Tuning a nanobody against a DUF2849 domain-containing protein

The surface this nanobody covers belongs to a DUF2849 domain-containing protein from Alphaproteobacteria. It has three main parts: an acidic stretch surrounding a phenylalanine, a hairpin bearing two leucines, and an arginine-rich strand near the C-terminus.

Target sequence: MKTITANRLVDGDVVWLGHNGEWVEFVEAAWILNTDEDMTSALDFAKAGEDKQYVLGTYAIDLELKDGHLQPKSLKERIRAQGPTTRLDLGKQAERHLRSA

Starting nanobody: QVQLVESGGGMVQPGGSLRLSCAASGFTFGGAILSWVRRAPGKGPEWVSTILSYSDITSYADSVKGRFTISRDNAKNTLYLQMNSLKPEDTALYYCTAKVVEKHGGIESLNYYWGQGTQVTVSS

A model of the two together, with the target as the first chain:
């Protein structure tokens, strides 16, 4: 499983390419790229985002599904997606909310 | 308001089958990561199965692989768990969960929702 990540130009925030070509702030909403056709389409959207100066530095990363948790395979990318492992009060991991339904 | 309502639990003999349902409302169903989590008596939560947003990509705990099947019907906003070859160790309260990215006024948030659970009892 793969997805595209970048930094949003206006604020430097970490983003991922979403299903409809939008950029999302949580990897849980990222477009999961499983085929070469998906990757080709995603790279076209990534180039468009760079060309219109919405994002900077687009690249593909590997994802895994571990015990129901969608996360990047590499530690560097997990820190981008969640935050530093030694500071749970920092990063995107601090922005996740448990809700009753 | 987000709702997740599980149903289909009950009592069944070992080797039997059950199909759990989770009726969802209040969010974009196809855009959520949906899971089943179970809690056996005296134990903490155990992840069972997940289906990813906008895909048929699924994953299962080793203890249920080949016996359980997760699926969803986006037209009915319903998540399913087909449980076959049930064992006494499958006895638990089964929860439907959703990880939902919501956008309001240009601000995204990731919210984790849990249902009330449905009891599955496999009697020996």
């Amino acid at each position: 499983m793969k997805t595209i990540t970048a930094n949003r130009l206006v604020d430097g925030d970490v983003v991922w390419l979403g299903h409809n070509g939008e950029w999302v702030e949580f990897v849980e909403a990222a477009w999961i790229l499983n085929t070469d056709e998906d990757m080709t389409s995603a790279l076209d959207f990534a180039k468009a985002g760079e060309d219109k100066q919405y994002v900077l530095g687009t690249y593909a990363i590997d994802l895994e599904l571990k015990d129901g948790h969608l996360q990047p395979k590499s530690l560097k990318e997990r820190i981008r997606a969640q935050g530093p492992t030694t500071r749970l009060d920092l990063g995107k991991q601090a922005e996740r909310h448990l809700r009753s339904a | 308001q987000v709702q997740l309502v599980e149903s289909g639990g009950g009592m069944v003999q070992p080797g039997g089958s059950l199909r759990l349902s989770c009726a969802a409302s209040g969010f974009t169903f196809g855009g959520a990561i949906l899971s089943w989590v179970r809690r056996a008596p005296g134990k903490g939560p155990e992840w069972v199965s997940t289906i990813l947003s906008y895909s048929d990509i699924t994953s299962y705990a080793d203890s249920v692989k080949g016996r359980f099947t997760i699926s969803r019907d986006n037209a009915k906003n319903t998540l399913y768990l087909q449980m076959n070859s049930l064992k006494p160790e499958d006895t638990a309260l089964y929860y439907c969960t959703a990880k939902v990215v919501e956008k309001h006024g240009g601000i995204e948030s990731l919210n984790y929702y849990w249902g009330q659970g449905t009891q599955v009892t496999v009697s020996s």

Numbering runs sequentially along each chain and follows no antibody scheme. At the start, the binder's CDR2 loop rests on target Leu65 and Leu70, while CDR3 covers target Phe26 and pairs with the backbone of target His97 and Arg99. All structures and binding changes here are computed, not measured in the laboratory.

1. The first variant is Ser35Gln/Ser59Ala. Ser35 in CDR1 has no steady target contact, and Ser59 in CDR2 lies against target Leu65. The takeaway is that predicted binding holds steady, so the starting design stays. Gln35 hydrogen-bonds to the backbone of target Gly68, and Ala59 still meets Leu65, a contact that apparently needs no hydroxyl.

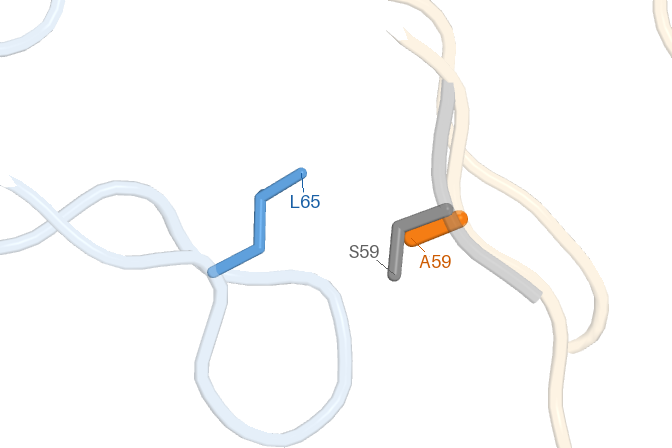
Ser59Ala beside target Leu65, with the old side chain gray, the new one orange and target residues blue. The close-ups each come from a single predicted structure, whose polar contacts are dashed; the text counts only contacts that most of the models share.

2. Ser59Glu/Ile107Arg changes the same neighbor of target Leu65, along with a CDR3 isoleucine that has no steady partner. Relative to the starting design, the pair makes a better predicted binder and is carried forward. Glu59 lies along target Leu65 and Lys66 and hydrogen-bonds to the backbone of Asp67 and Gly68, while Arg107 only grazes target Glu25 and Glu95. Gripping the hairpin turn plausibly outweighs repulsion from Asp67, although neither mutation is tested alone.

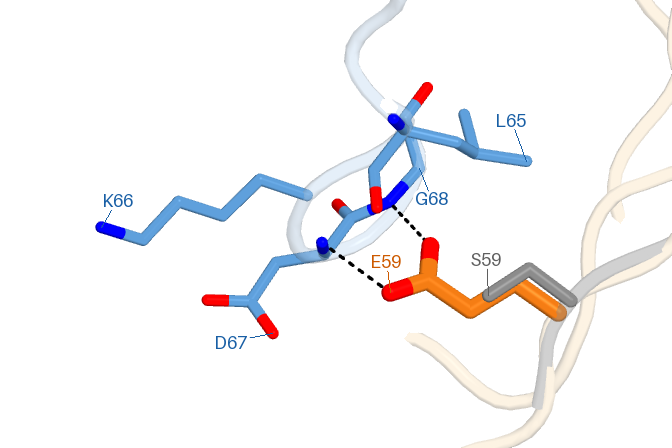
Ser59Glu with target Leu65, Lys66, Asp67 and Gly68.

3. Tyr112Glu alters a CDR3 residue that touches target Leu98 and pairs its backbone with His97 and Arg99. Against the target, it makes for a better binder in the prediction, and it is kept. Glu112 preserves those contacts. Binder Ser109 now meets target Glu95, and binder Trp114 gains contact with Leu98 and a backbone bond to Arg99. A negative charge may suit this arginine-rich strand, though no direct salt bridge appears.

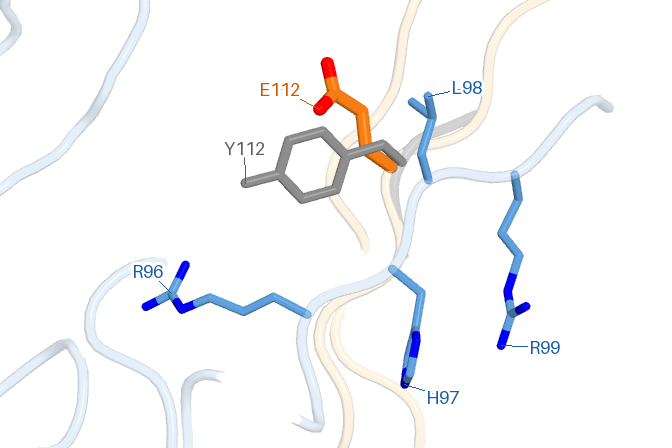
Tyr112Glu with target Arg96, His97, Leu98 and Arg99.

4. Arg107Ser/Glu108Ser/Asn111Lys changes three CDR3 residues. In the best design so far, Arg107 forms salt bridges with target Asp11 and Asp13, Glu108 lies along target Val24 to Phe26, and Asn111 touches target His97 and hydrogen-bonds to Arg99. Modelling suggests poorer binding, and the variant is dropped. The binder shifts, with Lys111 pairing with target Asp89 and Ser108 bonding to Glu25. These contacts probably fail to replace the lost salt bridges and packing.

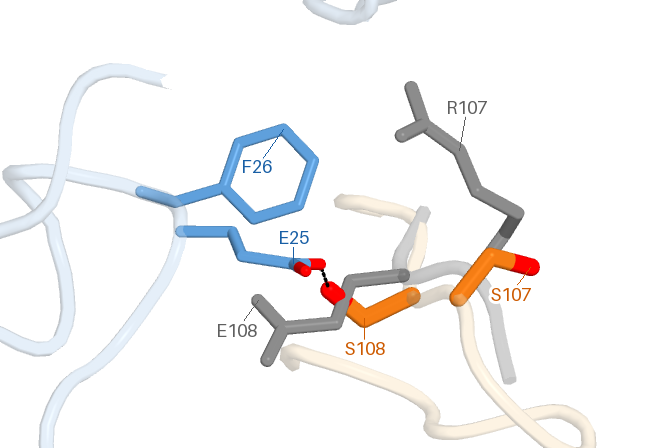
Glu108Ser and Arg107Ser near target Glu25 and Phe26, with the old binder laid onto the new pose.

5. Asn111His replaces only the asparagine that contacts target His97 and Arg99. In its presence, predicted binding appears unaffected, and the mutation is not kept. His111 has no steady partner, which suggests that the asparagine's contacts contribute little.

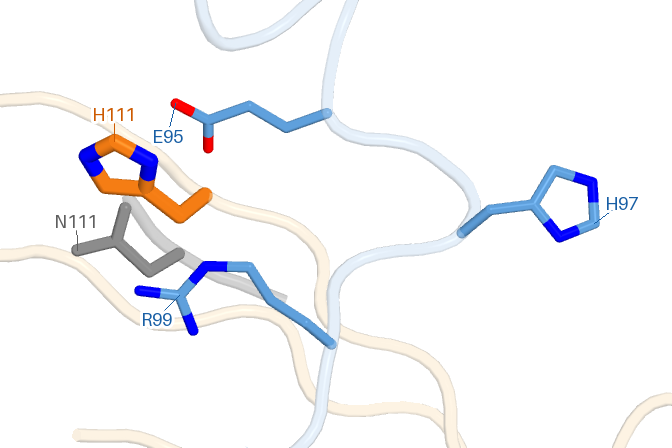
Asn111His with target Glu95, His97 and Arg99.

6. Glu59Trp/Lys99Ala replaces the glutamate at the target's hairpin turn and a CDR3 lysine that hydrogen-bonds to target His69. The predicted effect on binding is detrimental, and the pair is set aside. Trp59 touches target Met1 and Leu65, but both positions lose their hydrogen bonds, and binder Leu52 leaves target Leu65 and Leu70. A looser hold on the hairpin is the likely cause.

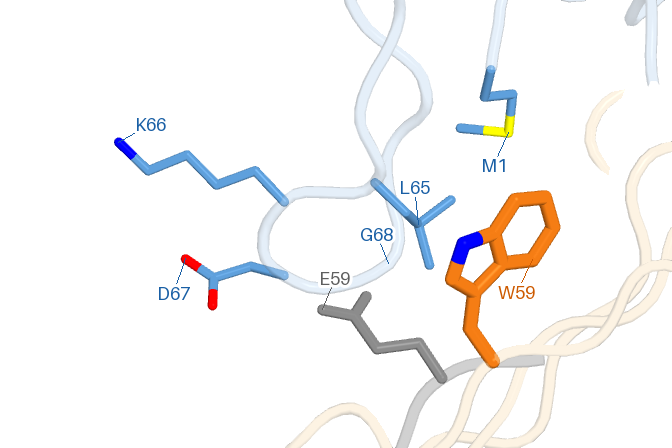
Glu59Trp with target Met1 and Leu65 through Gly68.

7. Thr50Gln/Val101Asp/Leu110Ser alters three packing residues. Thr50 in CDR2 meets target Leu65 and Gly68. In CDR3, Val101 covers target Phe26 and Ala29, and Leu110 covers Phe26, Glu28 and Arg96. The upshot is that predicted binding deteriorates sharply, and the variant is discarded. No reliable binding arrangement emerges, so new contacts cannot be described. Stripping nonpolar cover from Phe26 while adding an acid to an acidic surface may be responsible.

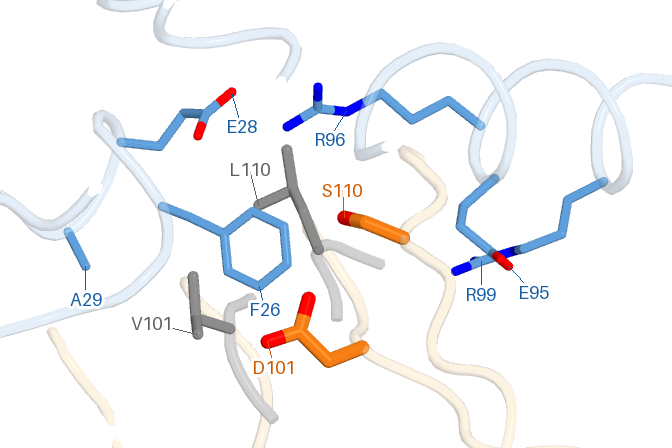
Leu110Ser and Val101Asp with target residues including Phe26, Glu28, Ala29 and Arg96.

8. Tyr113Trp enlarges a CDR3 ring that rests on target Arg99 and Ala101. Relative to the best design so far, it gives an equivalent predicted binder, so tyrosine stays. Trp113 keeps both contacts and adds target Ser100, but extra surface at the chain's end seems to offer little.

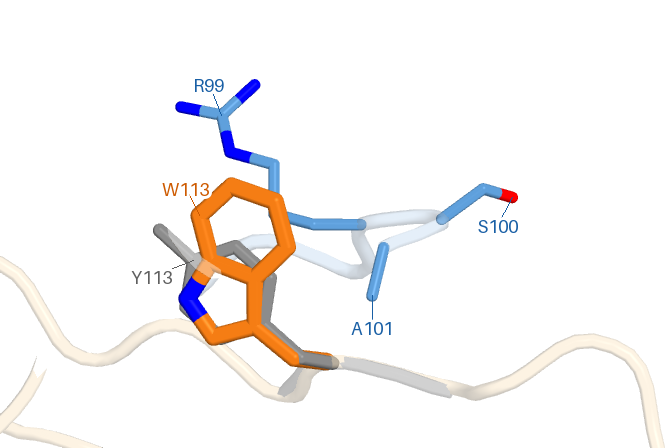
Tyr113Trp with target Arg99, Ser100 and Ala101.

9. Leu110Trp/Asn111Glu changes the leucine against target Phe26, Glu28 and Arg96 and the asparagine beside target His97 and Arg99. The pair makes for a far worse predicted binder and is rejected. Trp110 retains the leucine's partners, and Glu111 even forms a salt bridge with Arg99, so the contacts do not explain the loss. A poor fit for the bulky indole is one possibility.

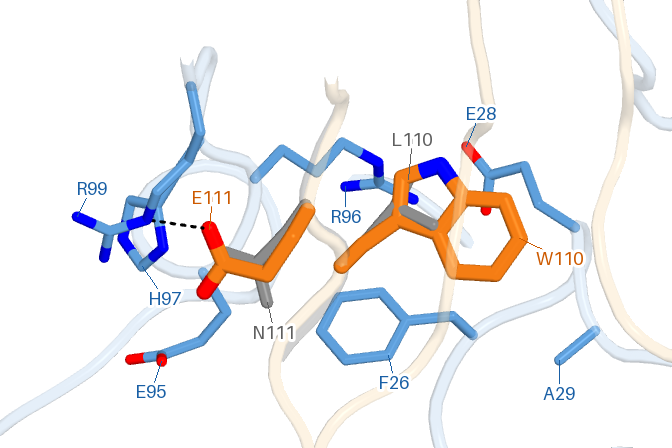
Leu110Trp and Asn111Glu with target residues including Phe26, Glu28, Arg96, His97 and Arg99.

10. Arg107Glu/Glu108Lys reverses two charges: the arginine paired with target Asp11 and Asp13, and the glutamate along target Val24 to Phe26. The calculation suggests poorer binding, and neither mutation is kept. Lys108 gains a salt bridge to target Glu25 but gives up the packing and backbone bonds, while Glu107 finds no steady partner. Binder Glu59 also loses its bond to target Asp67. Together these losses probably outweigh the new charge pair.

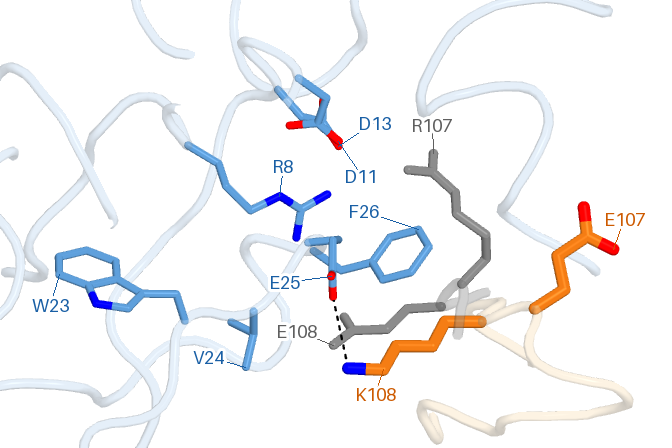
Glu108Lys and Arg107Glu with target Arg8, Asp11, Asp13 and Trp23 through Phe26.

11. Tyr54Ser removes a CDR2 ring that leans on target His19. With this mutation, modelled binding appears unaffected, and the best design so far stands. Ser54 makes no steady contact, so the ring's interaction seems dispensable.

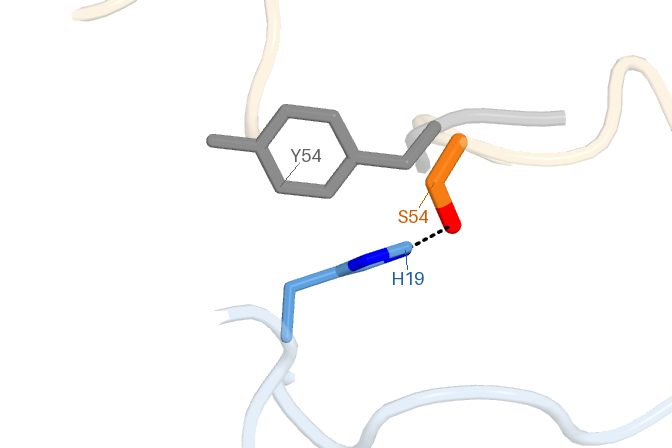
Tyr54Ser with target His19.

12. Tyr54Gly/Glu108Ser/Ser109Gly trims the side chains that meet target His19, Val24 to Phe26, and Glu95, respectively. The computed effect on binding is strongly detrimental, and the variant is dropped. Ser108 bonds to target Glu25 and touches Phe26, while both glycines only brush the target. Since the ring at position 54 seems expendable, the CDR3 changes are the likelier cause, although either glycine could loosen its loop.

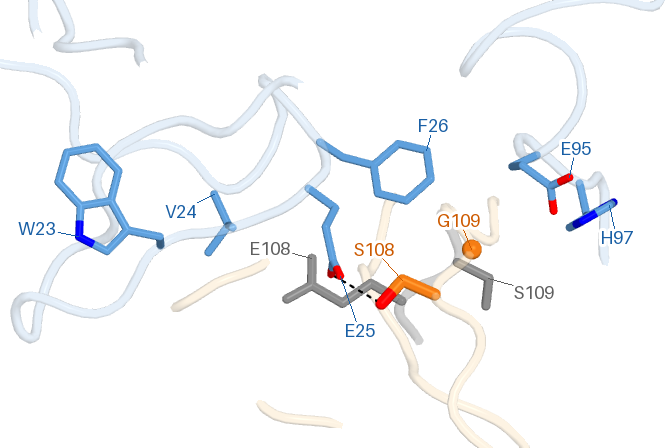
Glu108Ser and Ser109Gly with target Trp23 through Phe26, Glu95 and His97.

13. Glu59Ser/Asn111Lys/Glu112Tyr restores two starting residues and adds a lysine. Glu59 holds the target's hairpin turn, while Asn111 and Glu112 lie along target His97 to Arg99. The takeaway is that predicted binding falls steeply, so the variant is discarded. Ser59 keeps only target Leu65, and Lys111 and Tyr112 scarcely reach the terminal strand. Tyr112 pairs with that strand in the starting design, so repulsion between Lys111 and the target's arginines may add to the cost of the reversions.

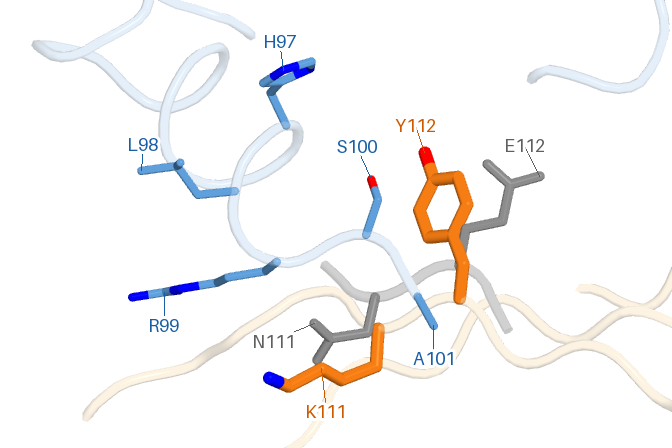
Glu112Tyr and Asn111Lys with target His97 through Ala101.

14. Lys103Arg/Glu108Asp/Asn111His lies wholly in CDR3. Lys103 has no steady contact, Glu108 runs along target Val24 to Phe26, and Asn111 meets target His97 and Arg99. Relative to the best design so far, this is a better predicted binder, and all three mutations are carried forward. Arg103 forms a salt bridge with target Glu22 and bonds to the backbone of Trp23. Asp108 keeps the Glu25 and Phe26 contacts, and His111 just grazes His97. The new arginine anchor is a plausible reason, but no variant isolates it.

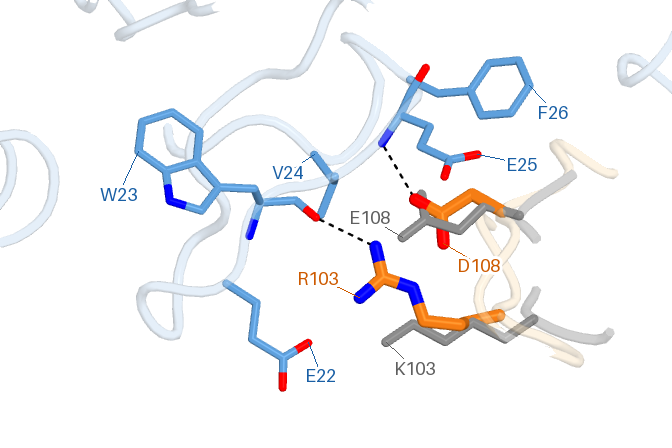
Glu108Asp and Lys103Arg with target Glu22 through Phe26.

15. Leu52Tyr/Ser55Tyr/Asp108Lys puts two rings into CDR2 and reverses a CDR3 charge. Leu52 sits on target Leu65 and Leu70, Ser55 has no steady partner, and Asp108 holds target Glu25 and Phe26. Modelling suggests far poorer binding, and the variant is rejected. The binder cannot be placed with confidence, so crowding at the hairpin and loss of the aspartate's bonds remain conjectures.

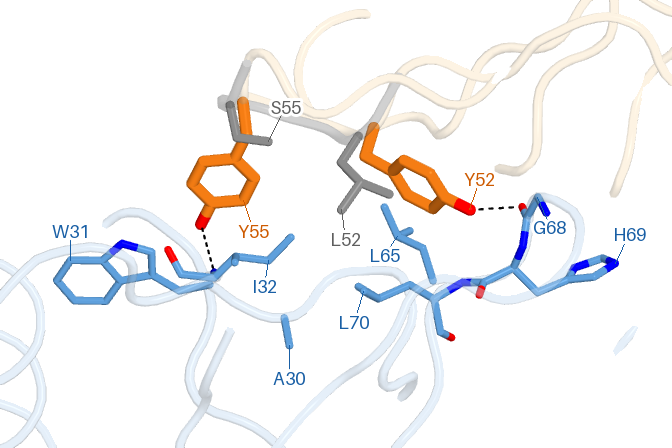
Leu52Tyr and Ser55Tyr with target residues including Ile32, Leu65 and Leu70.

16. Val101Tyr/Arg103Pro/Arg107Val replaces the valine on target Phe26 and Ala29 and the two arginines, now paired with target Glu22 and Glu25, respectively. In their presence, predicted binding appears greatly diminished, so these mutations are not kept. Tyr101 adds contacts with target Val24 and Glu25, and Val107 meets target Arg87, but Pro103 has no steady partner and binder Asp108 leaves Phe26. The loss of both salt bridges, perhaps with a distorted loop, is the likely explanation.

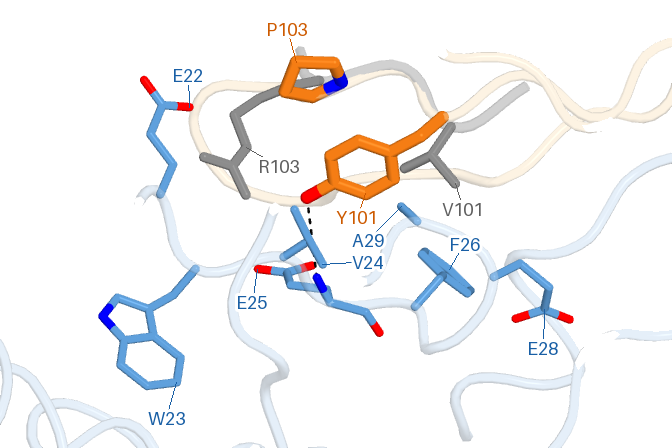
Val101Tyr and Arg103Pro with target Glu22 through Phe26, Glu28 and Ala29.

The best design overall is variant 14, which carries Ser59Glu/Lys103Arg/Ile107Arg/Glu108Asp/Asn111His/Tyr112Glu. It is predicted to bind far better than the starting nanobody, with moderate confidence in the modelled interface.

Final sequence: QVQLVESGGGMVQPGGSLRLSCAASGFTFGGAILSWVRRAPGKGPEWVSTILSYSDITEYADSVKGRFTISRDNAKNTLYLQMNSLKPEDTALYYCTAKVVERHGGRDSLHEYWGQGTQVTVSS

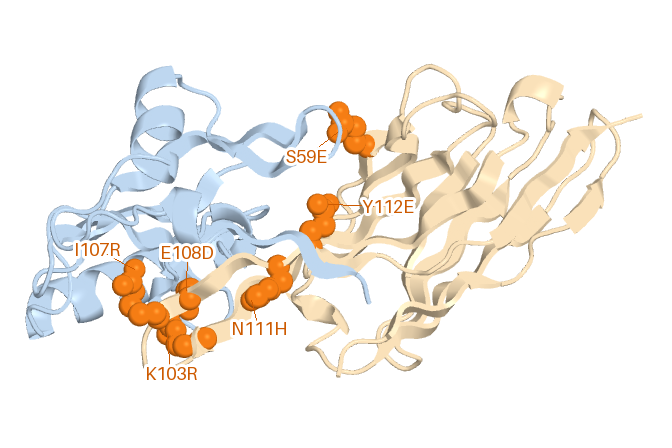
The final complex, with the target pale blue, the binder pale orange and side chains that differ from the start as orange spheres.

On the target's acidic stretch, the predictions favor aliphatic binder residues, Val101 and Leu110, over target Phe26, with arginines at binder positions 103 and 107 reaching nearby carboxylates. They also favor aspartate or glutamate at 108, bonded to the backbone of target Glu25 despite the like charge. At the hairpin, they favor binder Leu52 against the target's leucines, Glu59 bonded to the turn, and Lys99 bonded to target His69.

Along the terminal strand, binder Tyr113 and Trp114 hold target Arg99. Glutamate at 112 is the only mutation that improves predicted binding on its own, although it shows no steady contact in the final model. Binder positions 54 and 113 tolerate the single substitutions tried, as does 111 with histidine.

The predictions argue against acidic, small polar or bulky aromatic replacements for the pair at 101 and 110, serine or lysine at 108, lysine at 111, and new glycine or proline in CDR3. Each of these warnings rests on combined mutations, so the share of any one residue remains uncertain.